# Mutations in an antibody Fv directed at a GspG C-terminal domain

The site posed a problem of mixed chemistry. One binder had to accommodate strands bearing alanine, cysteine and isoleucine, a helix lined with polar side chains, and loops carrying both a lysine and a glutamate. The target was the type II secretion system protein GspG C-terminal domain-containing protein from Candidatus Amesbacteria, and the sequence used may represent one domain of it.

Target sequence: MSIIGVLAGSTVLISISTNLQRGRDTKRKADLTAIQSALEIYRSDIGAYPAGTGTLSPTYMGTVPTDPKTKQAYAFTPAGTAYILCATLENPAGAYCVSNP

Starting Fv: VH: DVQLQESGPSLVKPSQTLSLTCSVTGDSSGIEDWSWIRKFPGNRLEYMGYVSDDGLTAYNPSLKSRISITRDTSKNQYYLDLNSVTTEDTATYYCANRDLEYWGQGTLVTVSA VL: DIVLTQSPATLSVTPGNSVSLSCRASQSISYGLHWYQQKSHESPRLLIKFARKLESGIPSRFSGSGSGTDFTLSINSVETEDFGMYFCQQAYTENPTFGGGTKLEIK

Computed backbone of the complex, before any changes:
């Protein structure tokens, strides 16, 4: 899917790069939503959120998704009866965080 | 784990171009975006910008007319070029990944006649 | 640009006591704030990401709190190795910015 034109292709390469960033950002947001759903089922069964999202597999999710670029787990911080779950977006860049309902 | 090391001149004359190299060794799996940061005398930190492995760059607007950050994946190195330096560019320069988790040791560059 | 204001500029403490360092953002940055420690002649060391997540290898006496515009780094029972500079950094926008730092020094 890479299109390389010398001078005329610069705008096309920038567009492909930003579209790939937005695609990864869409996956990041979808992943956080999926993890949130699994966290609620876990809490319903166990009575508390887990210490880490890895505990969700395999019972509550087949595979816990990871960041599509870094391949690392999304940042998960339990906080009392709550949690904060964050990803780092690429376009626009910055932290994207969700919390318990 | 990943290691970063800055190299380049410690003394640069005003109006010249400051050129630094960051050499990356060890396991850089999952790291594709590389940045430069500087710390001025008086402990003020400034994010300068980054380059990605695919050549995408973003620069601090205050520097965008003078800065170039480039990547050589075959040598596993990243470069900073800062044009037309003045004594106000005297700082310790660090390379780091974009998320600022892994930092080089830093290299002091003095701009002086 | 988002301005981060750290206070106090200098904080003198006797080892064993607890301290809190403040970082205030000029606009809401959600949880998009990180904390760094920098000791003399060393590079910055990431302590806390996303306001509250303690990084691996960082002692549990460090903790972060806050969201939006007001953030706090707390050190419970300060040890002699904790003295140095502390910086907050916003990771909410494309152009990260840093606070001016708080120097933690022995009383």

Residues were numbered sequentially along each chain, without an antibody numbering scheme, and binder positions are marked VH or VL. All structures and effects on binding were computed, and none was tested by experiment. Each variant was made from the reference, the best design up to that point, and compared with it.

## VH G30F + VH D33G + VH Y50A + VL F50D

This variant was expected to be a much weaker binder and could not be placed reliably on the target. In the reference, VH D33 formed a salt bridge with target K69, and VL F50 lay against target A75, C86, A95 and C97. VH G30 and Y50 made only marginal contacts. Losing the salt bridge and putting a charge against a nonpolar patch were both plausible costs, but their effects could not be separated. The starting design remained the reference.

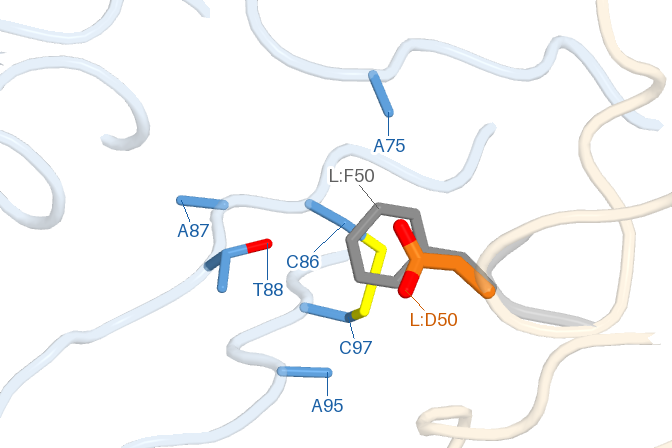
VL F50D is overlaid on the reference pose near target A75, C86, A95 and C97, with the old side chain grey, the new one orange and target residues blue. The close-ups each come from a single predicted structure, whose polar contacts are dashed; the text follows the consensus of the predictions, so the two can differ.

## VL F50L

VL F50L alone was expected to reduce affinity sharply and was not kept. The CDR-L2 phenylalanine had covered target A75, C86, A95 and C97, whereas the leucine variant had no dependable binding mode. Hydrophobicity alone seemed insufficient, perhaps because a flat ring covers these small side chains better than a branched one.

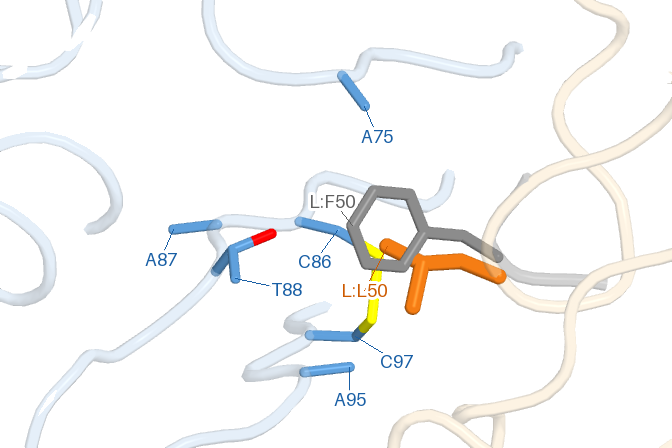
VL F50L is overlaid on the reference pose beside target A75, C86, A95 and C97.

## VH D99E

With VH D99E, the modelled interface improved, and this variant became the reference. The CDR-H3 aspartate had only grazed target T88, and the glutamate, with the same charge and one more methylene, made no persistent target contact. The contacts did not explain the gain.

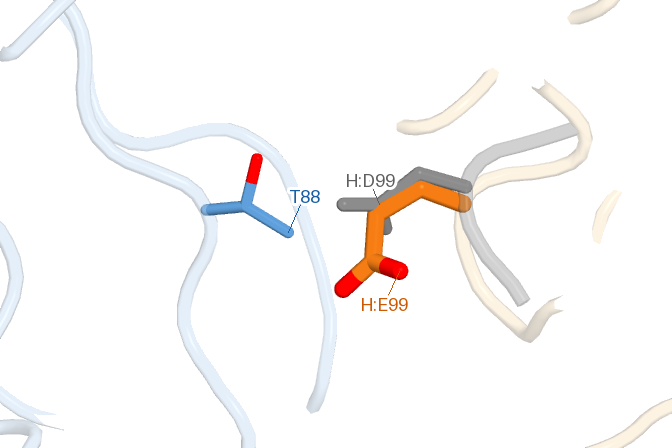
VH D99E is shown with target T88.

## VH Y50L + VH L56F + VL Y31M + VL R52D

Together these mutations were expected to hurt badly, and none was kept. In the reference, VH L56 rested against target S17 and Q21, with VH Y50 just reaching Q21. VL Y31 and R52 both met target I84, and VL Y31 also met C97. The variant had no well-defined position on the target, possibly because its helix and strand contacts were disturbed at once.

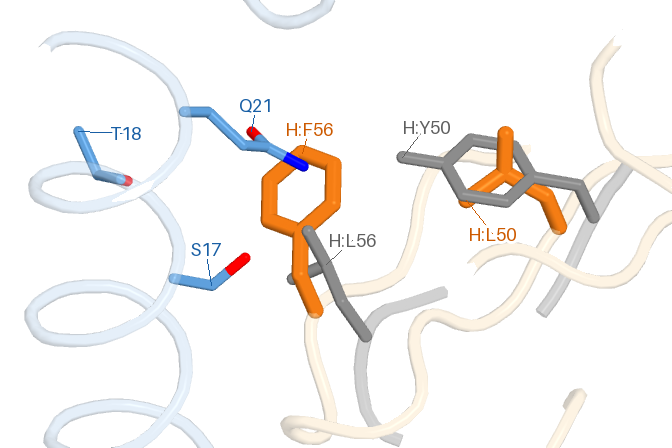
VH L56F + VH Y50L are shown with target S17, T18 and Q21.

## VH L56V + VH R98K + VL K53R + VL Y92H

This combination was expected to be a weaker binder and was set aside. The shorter VH V56 scarcely reached target S17 and Q21. VH K98 lacked the arginine's hydrogen bond to the backbone of target E90, and VL R53 leaned on target A75 instead of bonding to the F76 backbone. VL H92 kept the tyrosine's faint contacts. Any of the lost interactions could have contributed.

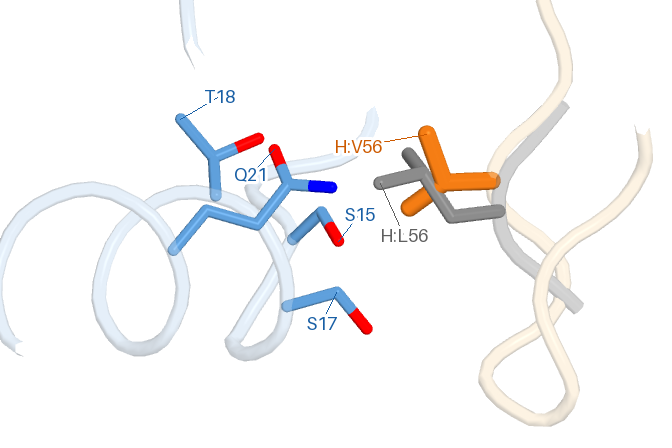
VH L56V is shown with target S15, S17, T18 and Q21.

## VH R98T

The modelled interface deteriorated severely with VH R98T, and the reference stood. The CDR-H3 arginine had donated a hydrogen bond to the backbone of target E90. Threonine was probably too short to replace it, and no reliable complex emerged.

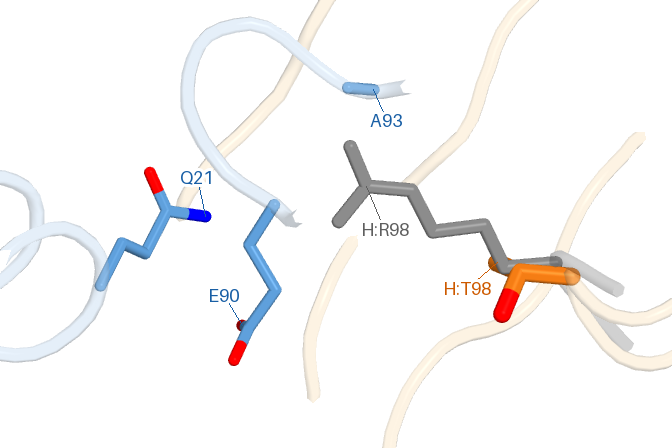
VH R98T is overlaid on the reference pose near target Q21, E90 and A93.

## VH E32R + VL R52I + VL Y92N + VL T93I

These mutations were expected to reduce affinity and were not retained. VH R32 made less contact with target K69 than the glutamate had, consistent with repulsion between positive charges. VL I52 kept target I84 and added T77, while VL N92 and I93 remained peripheral. Elsewhere, hydrogen bonds from VH D54 to target S17 and from VL K53 to the target F76 backbone disappeared, although VL K53 gained contact with A75. The added packing apparently did not offset the polar losses.

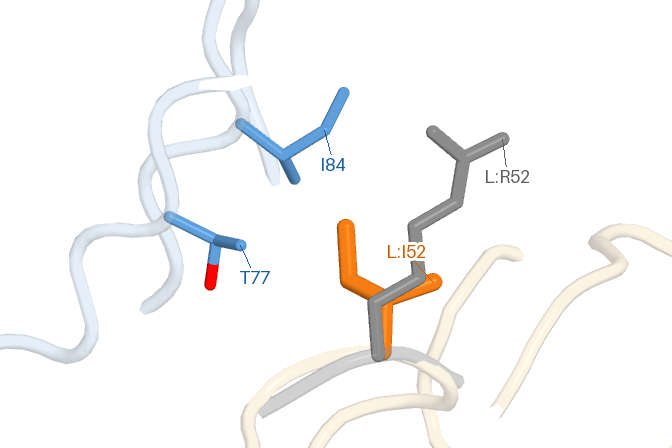
VL R52I is shown with target T77 and I84.

## VH R98H

VH R98H was expected to give a much weaker binder, so arginine stayed. The reference had a hydrogen bond from this position to the target E90 backbone, but the variant could not be positioned with confidence. Histidine is shorter than arginine and mostly neutral, which suggested, as threonine had, a need for reach or positive charge.

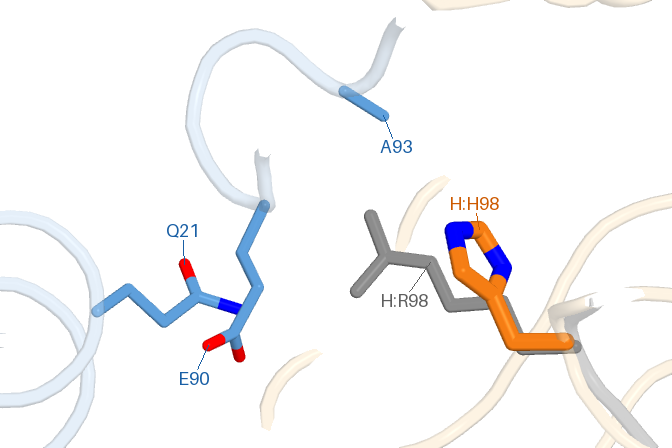
VH R98H is shown with target Q21, E90 and A93.

## VL S30D

VL S30D was expected to hurt, and the reference was unchanged. Serine and aspartate at this CDR-L1 position both made only glancing contact with target C97. The mutation added a negative charge at the rim, but no change in contacts accounted for the result.

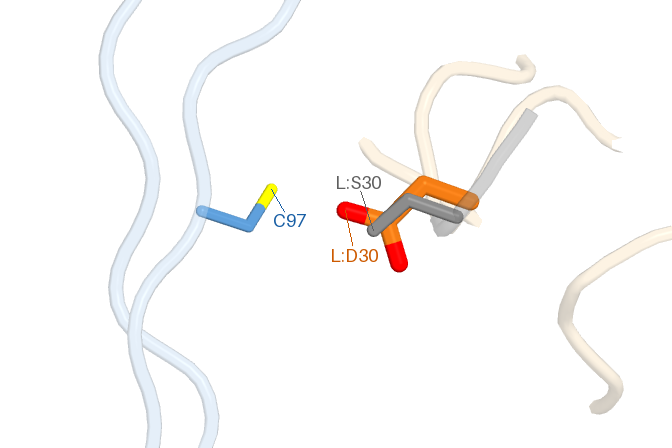
VL S30D is shown with target C97.

## VL Y92H

On its own, VL Y92H was expected to enhance affinity, and it joined VH D99E in the reference. Both rings at this CDR-L3 position merely brushed target A93, G94 and A95, leaving the gain unexplained. The same mutation had appeared in an earlier unfavourable combination, where its companions probably masked the benefit.

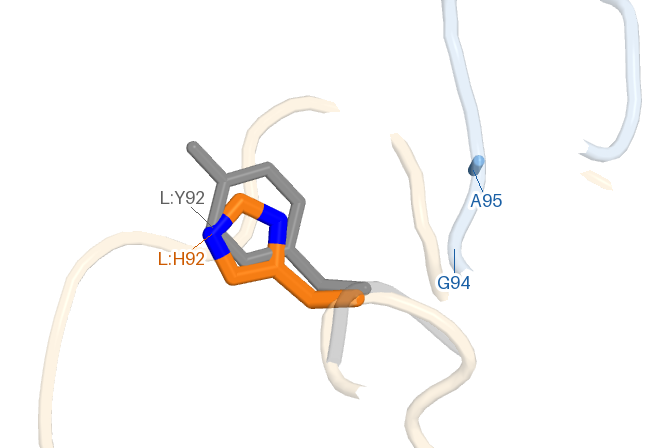
VL Y92H is shown with target G94 and A95.

## VH D33A + VH L56Q + VH R98H + VL K53L

The modelled interface deteriorated greatly in this variant, which was discarded. In the reference, VH D33 paired with target K69 while lying near the like-charged E90, and VH L56 covered target S17 and T18. VH R98 and VL K53 bonded to the target backbone at E90 and F76, respectively. No trustworthy placement survived their replacement. VH R98H had already been damaging alone, so the result said little about the other mutations.

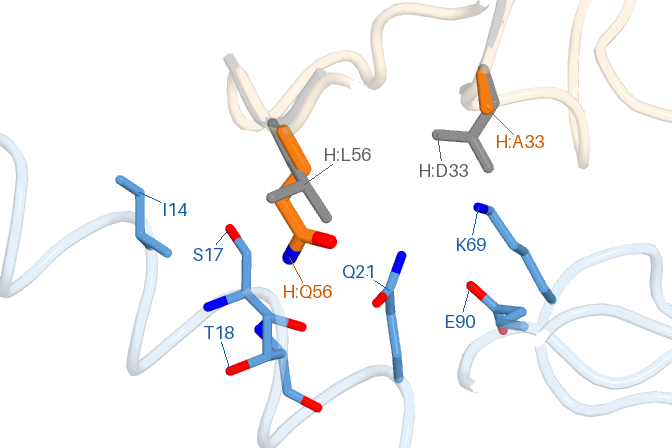
VH D33A + VH L56Q are overlaid on the reference pose near target S17, T18, K69 and E90.

## VL Y31F

The VL Y31F variant was expected to be a weaker binder, and tyrosine was retained. Phenylalanine in CDR-L1 still sat against target I84 and C97. Elsewhere, VL F50 lost contact with target A87, and VH L56 gained contact with target Q21. Removing the hydroxyl may have shifted how the Fv was seated, although no hydrogen bond from that group to the target had been evident.

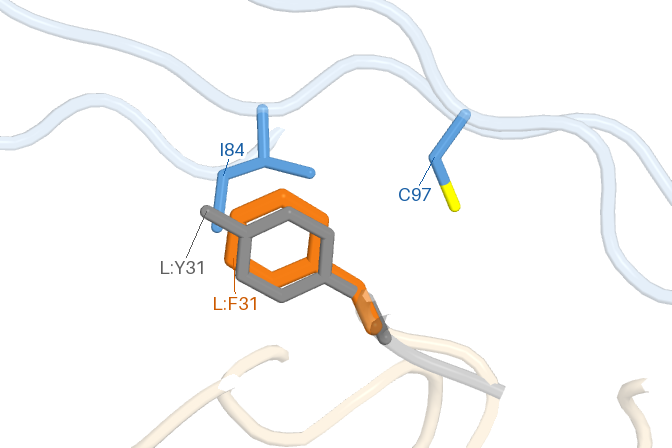
VL Y31F is shown with target I84 and C97.

## VL F50V

VL F50V was expected to reduce affinity greatly and was dropped. The phenylalanine had spanned target A75, C86, A87 and A95, while the smaller valine left the arrangement of the complex uncertain. Together with the leucine result, this pointed to a need for a broad aromatic surface here.

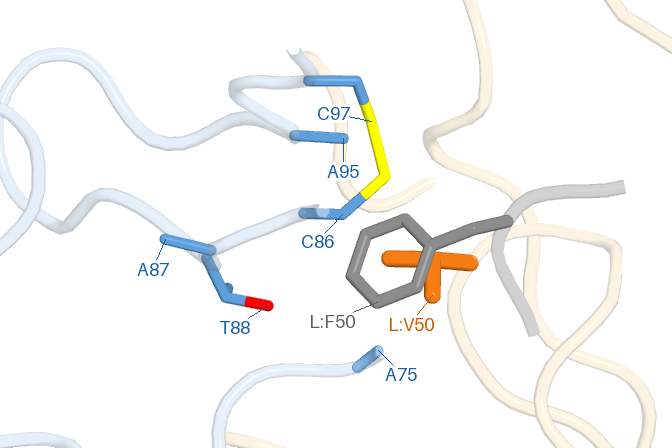
VL F50V is shown with target A75, C86, A87 and A95.

## VH E32L

VH E32L was expected to leave affinity about the same, and the reference stayed in place. Leucine in CDR-H1 lay against target K69 as glutamate had, suggesting that the negative charge was dispensable. Salt bridges appeared from VH D53 to target K69 and from VH D54 to target R24, and VH L56 gained target Q21. These gains may have been balanced by the loss of the VH D54 hydrogen bond to target S17 and the VL F50 contact with target A87.

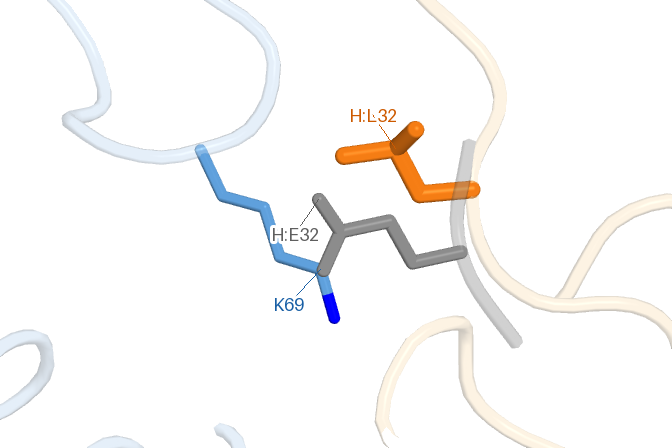
VH E32L is shown with target K69.

## VL K53A

With VL K53A, the modelled interface deteriorated, and the variant was not adopted. The CDR-L2 lysine had rested on target A75 and bonded to the F76 backbone, whereas alanine only skimmed A75 and T77. In this background, those losses apparently outweighed a new salt bridge between VH E32 and target K69.

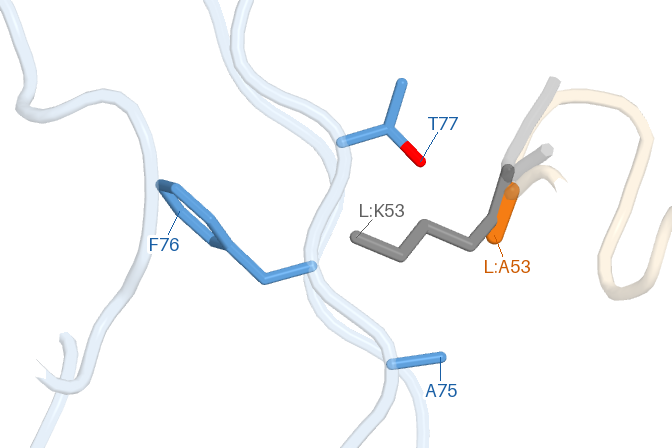
VL K53A is shown with target A75, F76 and T77.

## VL E94L

VL E94L was expected to hurt severely and was not kept. The CDR-L3 glutamate had lain against target A93, and the leucine variant had no reliable placement. Since leucine can also supply packing, the glutamate's polar end or unbranched shape probably mattered.

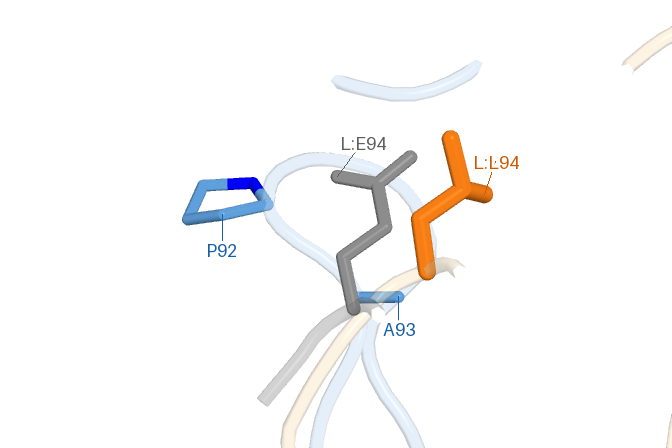
VL E94L is shown with target P92 and A93.

## VH E32L + VH E101D + VL S30D + VL K53A

This variant was expected to be a stronger binder, and all four mutations entered the reference. VH L32 had less contact with target K69 than the glutamate, and VL A53 again gave up the hydrogen bond to target F76. VL position 30 made no lasting contact before or after. VH D101 in CDR-H3 lightly touched target Q72, where the glutamate had no consistent partner.

These contacts did not explain the improvement. Tried singly, VH E32L had been neutral and both VL mutations unfavourable. VH E101D was never tried alone, so its contribution could not be distinguished from an effect of the combination.

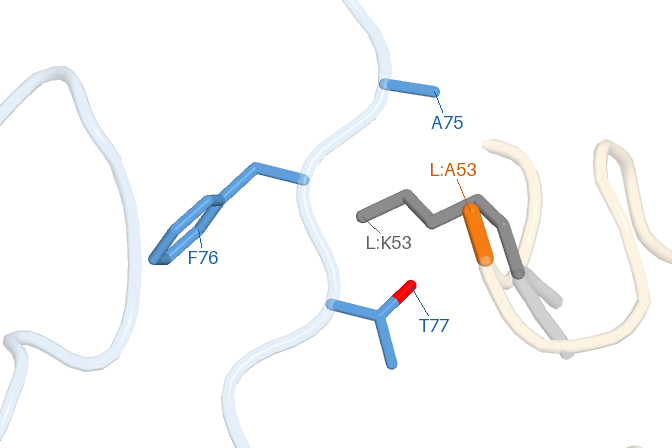
VL K53A is shown within the combined variant, with target A75, F76 and T77.

## VH L56H

VH L56H was expected to reduce affinity markedly, and leucine was kept. The CDR-H2 leucine had covered target S17 and T18, whereas histidine settled against Q21. A new salt bridge between VH R98 and target E90 did not appear to compensate. The polar ring probably fitted this part of the helix less well than leucine.

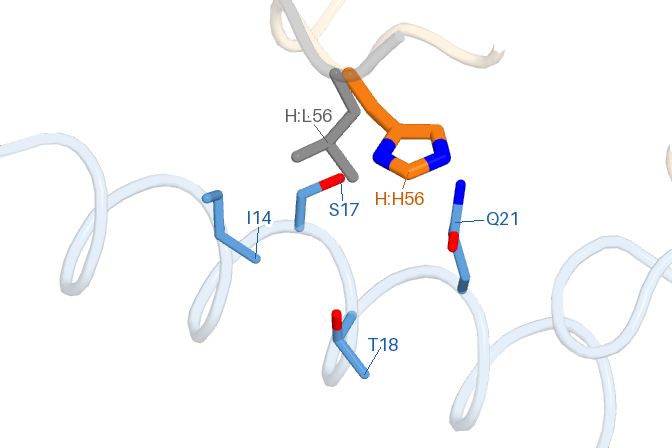
VH L56H is shown with target I14, S17, T18 and Q21.

## The resulting design and the preferences of the site

The best design carried VH E32L + VH D99E + VH E101D + VL S30D + VL K53A + VL Y92H. It was expected to be a much stronger binder than the starting Fv, and its interface was predicted with confidence.

Final Fv: VH: DVQLQESGPSLVKPSQTLSLTCSVTGDSSGILDWSWIRKFPGNRLEYMGYVSDDGLTAYNPSLKSRISITRDTSKNQYYLDLNSVTTEDTATYYCANRELDYWGQGTLVTVSA VL: DIVLTQSPATLSVTPGNSVSLSCRASQSIDYGLHWYQQKSHESPRLLIKFARALESGIPSRFSGSGSGTDFTLSINSVETEDFGMYFCQQAHTENPTFGGGTKLEIK

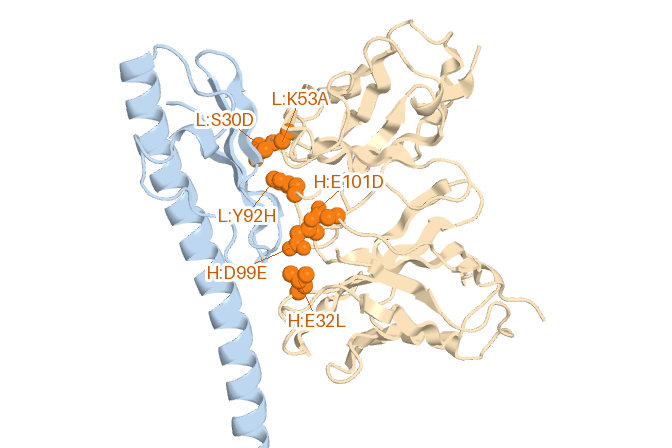
The whole final complex is shown with the target pale blue, the binder pale orange and the side chains that differ from the start as orange spheres.

On the target strands, the predictions favoured an aromatic ring at VL F50 over A75, C86, A87 and A95, and tyrosine at VL Y31 against I84 and C97. VL R52 also lay against target I84, and VL A91 made a backbone-to-backbone hydrogen bond with target A95. On the helix, they favoured leucine at VH L56 against S17 and T18, flanked by hydrogen bonds from VH D54 to target S17 and from VH Y50 to target Q21.

At the target loops, they favoured long, charged side chains able to bond to the backbone, with VH R98 reaching E90 and VL E94 reaching A93. VH D33 supplied a salt bridge to target K69, although it was never mutated alone.

The predictions argued against aliphatic replacements for VL F50, shorter residues at VH R98, leucine at VL E94, histidine at VH L56 and removal of the VL Y31 hydroxyl. They favoured preserving those central contacts and varying the periphery, where a mutation's effect could depend on the others present.